# Minibinder variants against a four helix bundle protein from Pelagicoccus

Target, a four helix bundle protein from Pelagicoccus (possibly one domain of it): MAQYNDFEDLPIWQEARVLAKEVYGLTNQGPFKGDRGLRDQVQRAIISAGSNIAEGFDRSSDKDFANFLTIAKSSIAETRSQLYSALDFGYINETEQKEVNQKLKQLGSQIGGFINYLRGSSRTNRRSPSNES

Starting binder: DEQLRKDINEFWYAGMHFHRRMTKVRKKENPTKEDIEKLLEAAKDLKWAYELLKEEIEKEIKKLAQ

The predicted pose of the binder on its target:
């Protein structure tokens, strides 16, 4: 049996983990490192995204899972907003900001789609496969 | 194409949902009737999403062969 049968096998959690590493890399260099207020805020926001995915996975119901995923999605949006501030303050350059922002935006969209899936219940497609008749 | 992307995403979501339900059953010594019924529901949803995705993949292959 695979050792990572829990939330670790979720692609959305894996991407949140990758993004946390990237965000920490940005915040721990240059003048960004010296702004402890913004650095700590953006670090907490990206960690919260992964933590809420993992915690929601462990909950009993799909409703609870979707609620935690909603918090994770909000934390990703918060991270994006804070990284625009980092760009404006000159802590990261446009290339760095664009690259990480695109990944954060995509993860947020994927989480949003999964929230909608969980709330849409067992009949998720309105189309019928050709072989269903 | 737009429909292919949608079907990939739905299959992907169905897979994550099935994984979660399967994990809950695997971790219990005595899964409840409800646990098993919800796993079956997720499996049926995954099958449905797979069939739709397969159809869209076949259409895309035919389109690219032209």
């Amino acid at each position: 049996m695979a050792q990572y049968n829990d939330f670790e096998d979720l692609p959305i959690w894996q991407e949140a983990r990758v993004l946390a590493k990237e965000v920490y890399g940005l915040t721990n260099q240059g003048p960004f490192k010296g702004d402890r207020g913004l650095r700590d805020q953006v670090q907490r926001a990206i960690i919260s995204a992964g933590s809420n995915i993992a915690e929601g996975f462990d909950r009993s119901s799909d409703k609870d899972f979707a609620n935690f995923l909603t918090i994770a999605k909000s934390s990703i949006a918060e991270t994006r907003s804070q990284l625009y501030s980092a760009l404006d303050f000159g802590y990261i350059n446009e290339t760095e900001q664009k690259e990480v922002n695109q990944k954060l935006k995509q993860l947020g969209s994927q989480i949003g789609g999964f929230i909608n899936y969980l709330r849409g219940s067992s009949r998720t497609n309105r189309r019928s496969p050709s072989n269903e008749s | 194409d737009e429909q292919l992307r949608k079907d990939i995403n739905e299959f992907w979501y169905a897979g994550m949902h099935f994984h979660r339900r399967m994990t809950k059953v695997r971790k219990k010594e005595n899964p409840t009737k409800e646990d098993i019924e919800k796993l079956l529901e997720a499996a049926k949803d995954l099958k449905w999403a797979y069939e739709l995705l397969k159809e869209e993949i076949e259409k895309e292959i035919k389109k690219l062969a032209q």

Nothing was measured; all structures and effects on binding were computed.

## The target's Phe57 patch and C-terminal tail

Asp7→Glu, Arg20→His and Glu51→Val left the binder's predicted hold on the target about as it was in the incumbent, the best design so far. His20 still packed against target Phe57 and Phe65 and kept part of the backbone hydrogen bonding, but lost arginine's salt bridge to target Asp62. Glu7 paired with target Arg126 instead of Arg127, and Val51 stayed against target Pro129. The Asp62 bridge from position 20 therefore appeared dispensable. The starting design remained the incumbent.

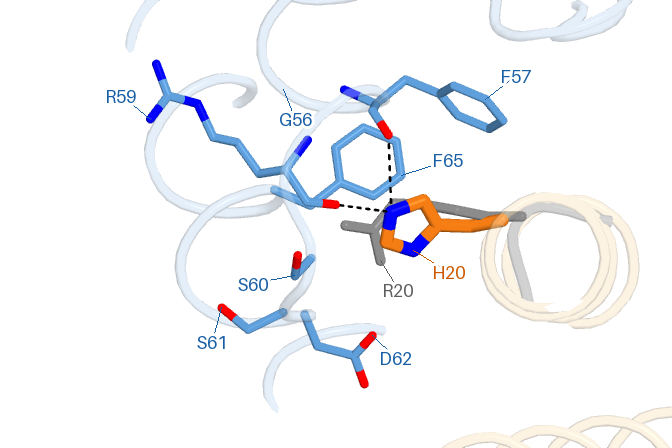
Arg20→His near target Phe57, Asp62 and Phe65, with the old side chain gray, the new one orange and target residues blue. In every panel, a dashed line is a polar contact in that particular model; the text goes by what most predictions agree on, which may be fewer bonds.

Thr23→Asn, Asp45→Tyr and Leu52→Thr pushed predicted binding sharply downward. Thr23 had hydrogen-bonded to the backbone of target Asn5 and rested against Asp6 and Phe57. Leu52 had covered target Arg127 and Pro129, while Asp45 only grazed the target. The candidate could not be placed reliably, so no new contacts were available to explain the loss.

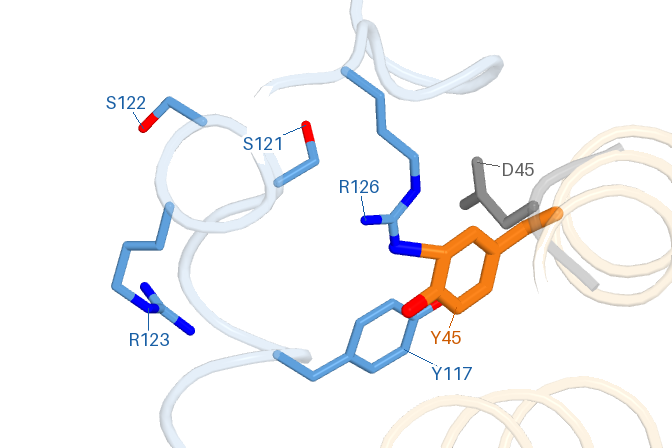
Asp45→Tyr near target Tyr117, Ser121 and Arg123.

When Arg26→Leu and Trp48→Lys were put into the binder, predicted affinity held roughly steady. Trp48 had spread across the target's tail, touching Asn125, Ser128, Pro129 and Glu132 and hydrogen-bonding to the Arg127 backbone. Lys48 kept only the Pro129 contact, and position 26 was peripheral with either residue. The broad tail contact apparently contributed little. Neither replacement was kept.

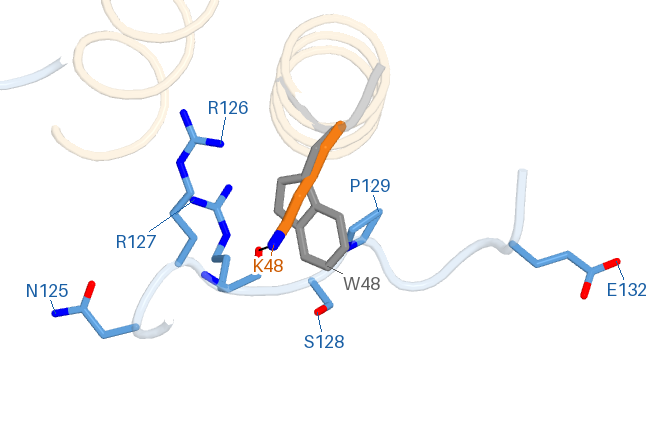
Trp48→Lys beside target Arg127, Ser128 and Pro129.

Arg20→Tyr, Lys24→Arg and Glu56→Arg appeared to leave predicted affinity lower. Tyr20 packed against target Phe57, Phe65, Phe114 and Leu118 but gave up arginine's polar contacts, and binder His17 lost its hydrogen bond to target Asp62. Arg24 bonded to the backbone of target Ser60 rather than Arg59. Arg56 brought a positive charge close to target Arg127, and that repulsion may have added to the loss.

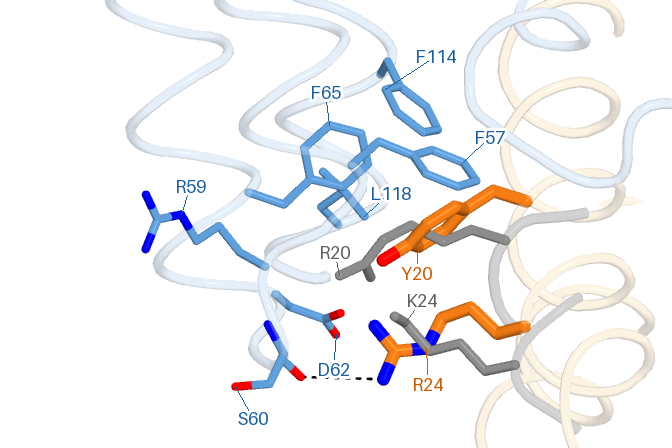
Arg20→Tyr and Lys24→Arg near target Phe57, Ser60, Phe65 and Phe114.

## The face around target Tyr117

For Tyr13→Val and Trp48→Arg, the predicted change in binding was a large decrease. The shorter Val13 still reached target Phe114 and Tyr117 but no longer covered Gly113, where the absence of a side chain leaves room for a ring. Arg48 hydrogen-bonded to the tail backbone but sat close to the like-charged target Arg126. Binder His17 also lost target Asp62 and Leu118. Because lysine had been tolerated at 48, the missing ring at 13 was the likelier cause, though it was not isolated.

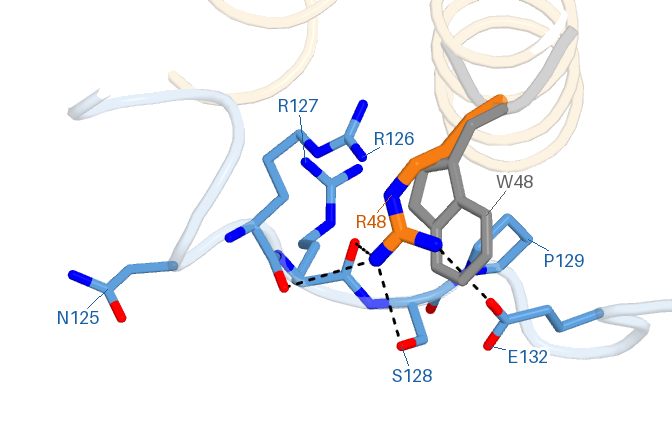
Trp48→Arg beside target Arg126, Arg127 and Pro129.

Ala14→Tyr, Arg20→Met and Lys24→Ser left the modelled hold much looser than the incumbent's. Met20 kept target Phe57 and Phe65 but none of the polar contacts, and Ser24 lost lysine's bond to the target Arg59 backbone. Tyr14 met target Tyr117, as alanine had. The binder shifted, separating its Trp12 from target Pro11 and its Asp7 from target Arg127, perhaps because a large ring did not fit in alanine's space.

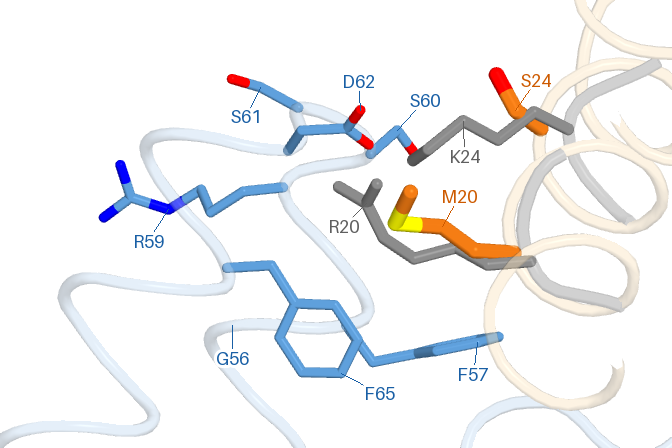
Arg20→Met and Lys24→Ser near target Phe57, Arg59, Asp62 and Phe65.

Glu10→Ser and Ala14→Trp drove predicted binding far downward. No dependable binding pose emerged. Glu10 had only brushed target Tyr117, whereas Ala14 had packed directly against it, so crowding by tryptophan was the more plausible explanation.

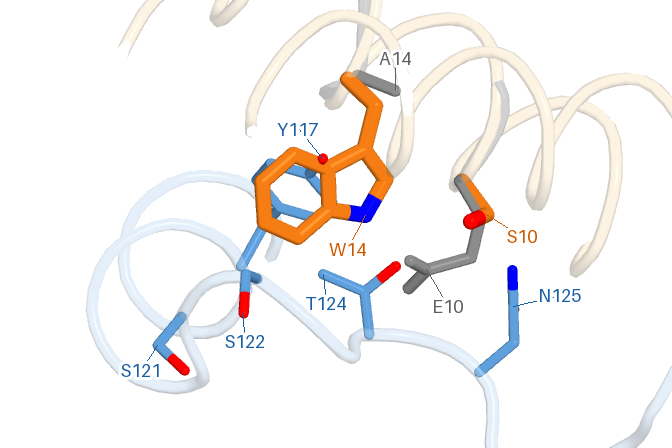
Ala14→Trp and Glu10→Ser, laid onto the earlier design's pose, near target Tyr117, Ser121 and Ser122.

## Target Asp9, Phe57 and Asp62

With Glu10→Gln, His19→Ile and Arg20→Phe in the binder, predicted affinity rose. Phe20 traded arginine's hydrogen bonds and salt bridge for packing across target Phe57, Arg59, Ser61, Asp62 and Phe65. Ile19 kept the contact with target Phe57 but dropped histidine's bonds to the Asn5 and Asp6 backbone, and Gln10 stayed marginal. Binder His17 gained packing on target Asp62 and a hydrogen bond to Arg123, while binder Arg21 reached the target Ser60 backbone. A nonpolar ring plausibly suited this aromatic patch, although the three replacements could not be separated. All were carried into the new incumbent.

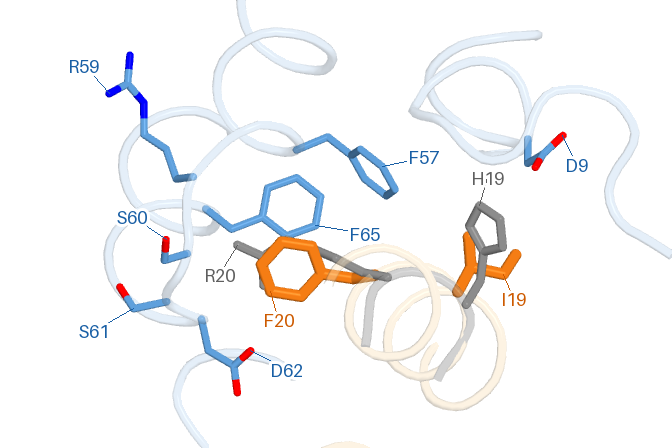
Arg20→Phe and His19→Ile near target Asp9, Phe57, Asp62 and Phe65.

His17→Phe, Ile19→Val and Glu55→Val seemed to lower predicted affinity. Phe17 packed against target Tyr117, Leu118 and Arg123 but could not reproduce histidine's hydrogen bonds to Asp62 and Arg123. Val19 still touched target Phe57, and Val55 lost glutamate's hydrogen bonds to target Ser130. Binder Arg21 also lost its bond to target Ser60 and came close to the like-charged Arg123. The pattern suggested that position 17 benefited from polar atoms as well as a ring.

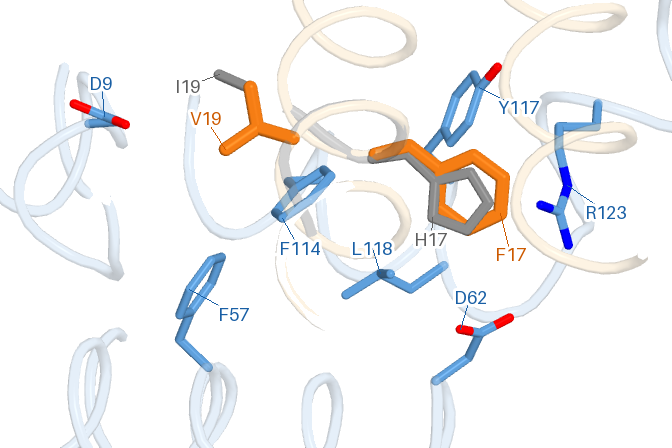
His17→Phe and Ile19→Val near target Phe57, Asp62, Tyr117 and Arg123.

The computed effect of Arg21→Ser and Asp45→Gln was a decrease in binding. Ser21 made no lasting contact, whereas arginine had paired with target Asp62 and bonded to the Ser60 backbone. Gln45 merely rested against target Arg123, where aspartate had formed salt bridges with Arg123 and Arg126. Each replacement removed a complementary charge, and either could have accounted for the decline.

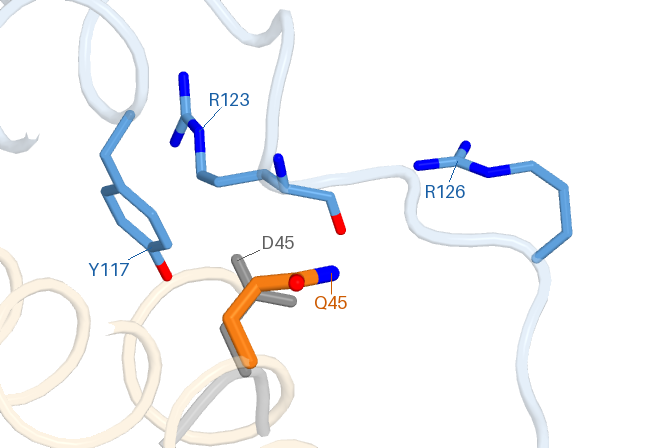
Asp45→Gln near target Tyr117, Arg123 and Arg126.

Met22→Arg and Thr23→Ser left the predicted hold tighter than the incumbent's. Met22 had made no stable contact, but Arg22 formed a salt bridge with target Asp9. Ser23 packed against target Phe57 as threonine had, and binder Ile19 gained contacts with target Asp9 and Leu10. The new charge pair was the most evident explanation, although the smaller serine may have helped the helix settle. Both replacements were carried forward, making this candidate the incumbent.

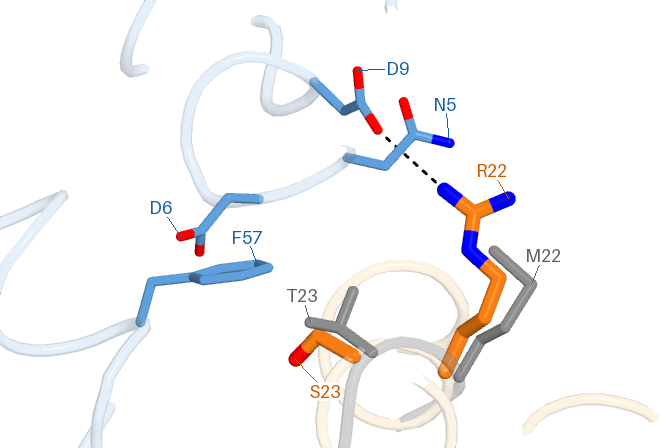
Met22→Arg and Thr23→Ser near target Asp6, Asp9 and Phe57.

## The middle of the binder's first helix

Tyr13→Val, Ala14→Ile and His17→Asn pushed predicted binding steeply downward. Val13 and Ile14 touched the same target residues as their predecessors, but Asn17 lost target Asp62 and Leu118 and lay against Phe114 and Tyr117. Binder Ile19 slid from target Leu10 and Phe57 toward Pro11, and the bridge from binder Asp7 to target Arg127 broke. Since Val13 still reached target Gly113 here, losing that contact could not explain both valine results. Two β-branched residues, which are less suited to helices, may have altered how this stretch sat.

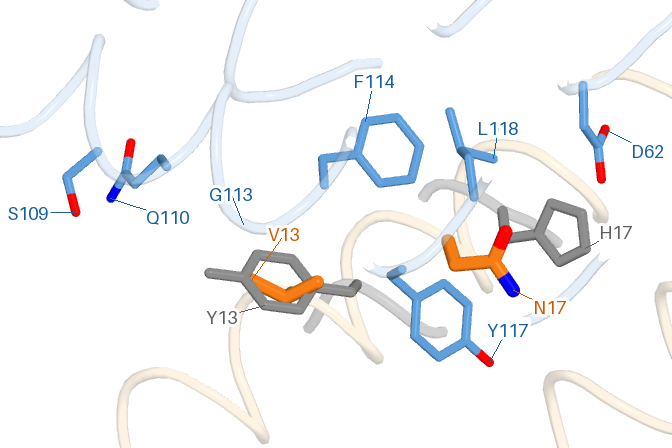
His17→Asn and Tyr13→Val near target Asp62, Gly113, Phe114 and Tyr117.

When Phe20→Met, Ser23→Phe and Leu52→Gln were introduced, predicted affinity fell substantially. Met20 retained target Phe57 and Phe65 but lost Arg59, Ser61 and Asp62. The bulky Phe23 lay against target Asp6 and Phe57, and Gln52 only skimmed target Arg127, on which leucine had packed. Binder His17 lost its packing on target Asp62, and binder Arg21 its bond to target Ser60. A flexible methionine probably filled the patch less well than a ring, though the other replacements may have contributed.

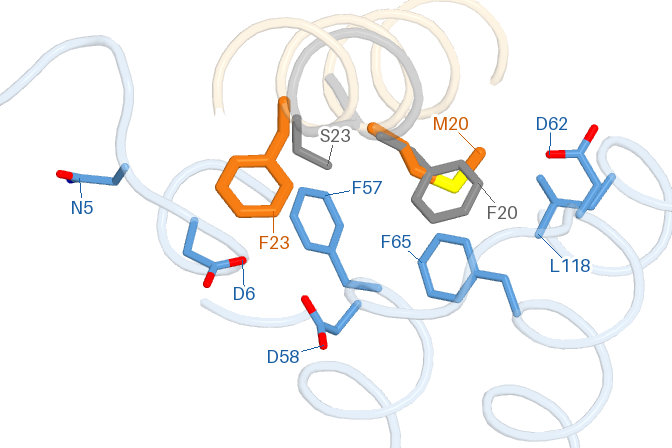
Phe20→Met and Ser23→Phe near target Asp6, Phe57, Asp62 and Phe65.

Tyr13→Phe, Phe20→Arg and Trp48→Gln appeared to leave modelled affinity lower. Phe13 preserved tyrosine's contacts, while Gln48 largely let go of the target's tail. Arg20 restored the salt bridge to target Asp62 and the nearby backbone hydrogen bonds, but binder Ile19 lost target Leu10 and Phe57. The recovered polar contacts evidently did not offset what was lost.

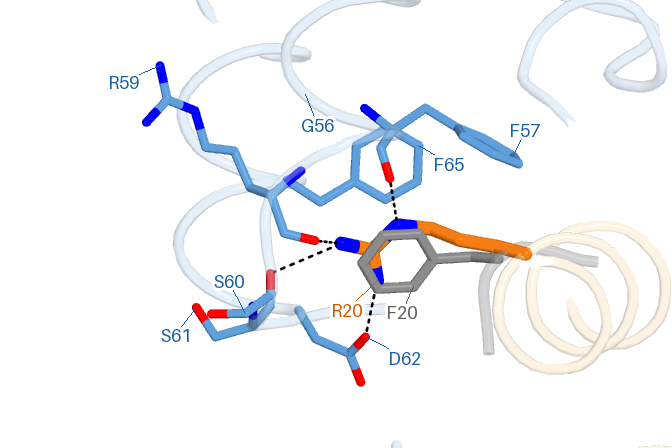
Phe20→Arg near target Phe57, Arg59, Ser61, Asp62 and Phe65.

For Phe20→Ser and Asp45→Tyr, the predicted change was a large drop in binding. Ser20 touched only target Phe57. Binder Ile19 lost target Leu10 and Phe57, and binder Arg22 lost its bridge to target Asp9. Position 45 was marginal in this incumbent and remained so as tyrosine, which pointed to the emptied space at 20 as the main cause.

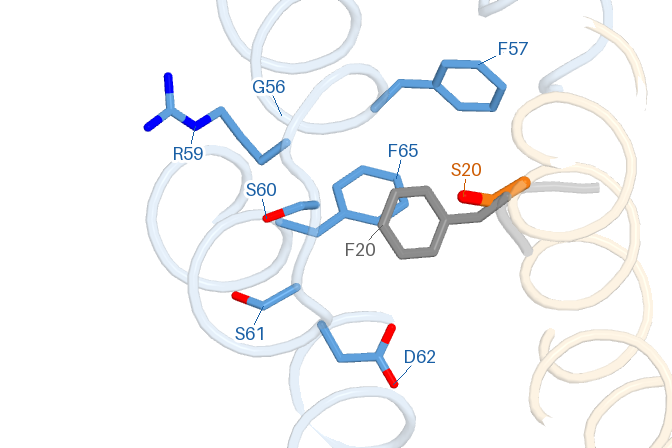
Phe20→Ser near target Phe57, Asp62 and Phe65.

Tyr13→Phe, His17→Asn and Phe20→Arg loosened the predicted hold relative to the incumbent. Phe13 again kept its contacts, and Arg20 again paired with target Asp62 and bonded to the adjacent backbone. Asn17 touched only target Tyr117, giving up Asp62 and Leu118, and binder Lys24 lost its bond to the target Phe57 backbone. The result was consistent with a preference for rings at 17 and 20, without distinguishing between them.

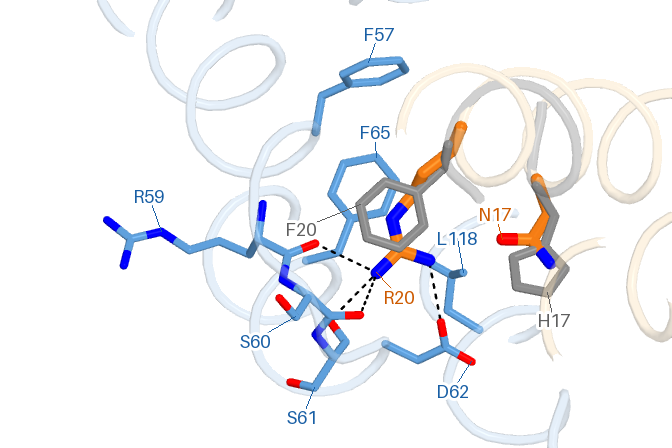
Phe20→Arg and His17→Asn near target Phe57, Asp62, Phe65 and Leu118.

## The rim near target Tyr117 and Ser60

Gln10→Glu and Tyr13→Phe moved predicted binding in neither direction to any clear degree. Glu10 packed against target Tyr117, which glutamine had only grazed, and Phe13 still covered target Gly113, Phe114 and Tyr117. The hydroxyl at 13 thus seemed unnecessary, suggesting that the earlier losses with Phe13 arose from the accompanying replacements. The incumbent was retained.

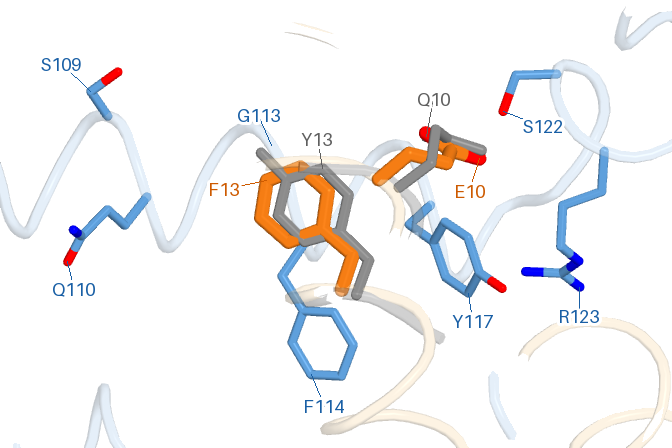
Tyr13→Phe and Gln10→Glu near target Gly113, Phe114, Tyr117 and Ser122.

With Gln10→Tyr, Lys24→Met and Arg26→Gln in place, predicted affinity fell. Tyr10 gained packing on target Tyr117, and Gln26 on target Tyr4. Met24, however, only rested against target Ser60, losing lysine's hydrogen bonds to the Phe57 and Arg59 backbone. Binder Trp48 also lost its bond to the target Arg127 backbone. Added packing at the rim apparently did not make up for these hydrogen bonds.

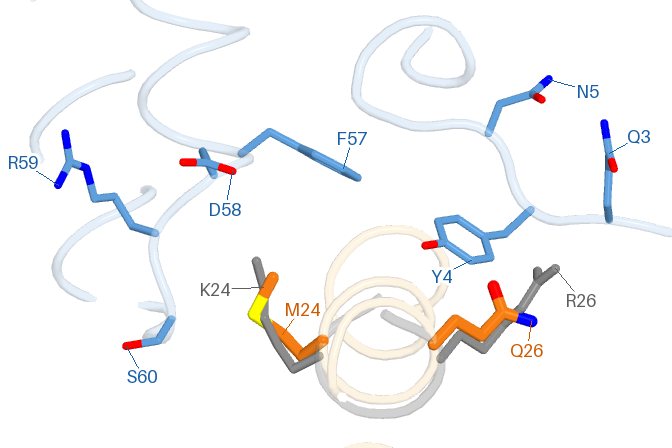
Lys24→Met and Arg26→Gln near target Tyr4, Phe57, Arg59 and Ser60.

## The interface as a whole

The best design carried Glu10→Gln, His19→Ile, Arg20→Phe, Met22→Arg and Thr23→Ser. It was predicted to bind far better than the starting design, and its interface was modelled with confidence.

Final binder: DEQLRKDINQFWYAGMHFIFRRSKVRKKENPTKEDIEKLLEAAKDLKWAYELLKEEIEKEIKKLAQ

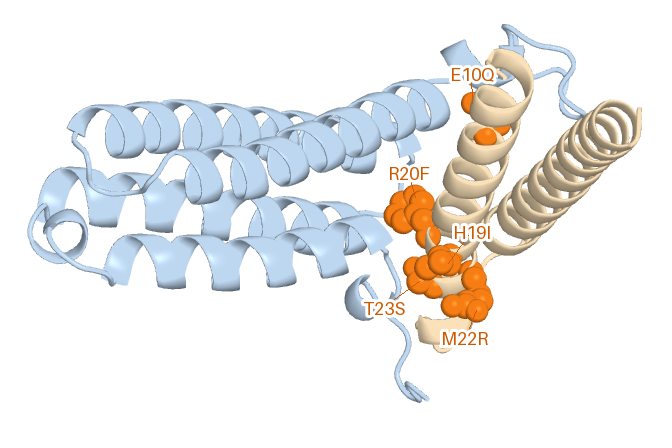
The final complex, with the target pale blue, the binder pale orange and side chains that differ from the start as orange spheres.

The predictions favored an interface carried by the binder's first helix, although replacements were always made in groups and individual preferences remain inferences. Position 20 did best with phenylalanine against target Phe57 and Phe65, next to Ile19. Arginine and histidine were workable there, whereas candidates with tyrosine, methionine or serine lost ground. Position 13 favored tyrosine or phenylalanine over target Gly113, Phe114 and Tyr117, and position 14 favored the small alanine. Binder Trp12 and Met16, never varied, supplied nonpolar packing around target Pro11 and Ile12.

Around this core, the predictions favored histidine at 17 and arginine at 21 toward target Asp62, and arginine at 22 toward target Asp9. They also favored a small hydroxyl-bearing residue at 23 and lysine at 24 to bond with the target's backbone. Binder Lys27, also unvaried, paired with target Asp6 and Asp58. Contacts with the target's tail were more forgiving at binder positions 7, 48 and 51, though both candidates lacking Leu52 fared badly. The changes to avoid, by these predictions, were bulk at 14, loss of the ring at 13, a small side chain at 20, loss of hydrogen bonding at 17 or 24, and arginine placed beside target Arg126 or Arg127.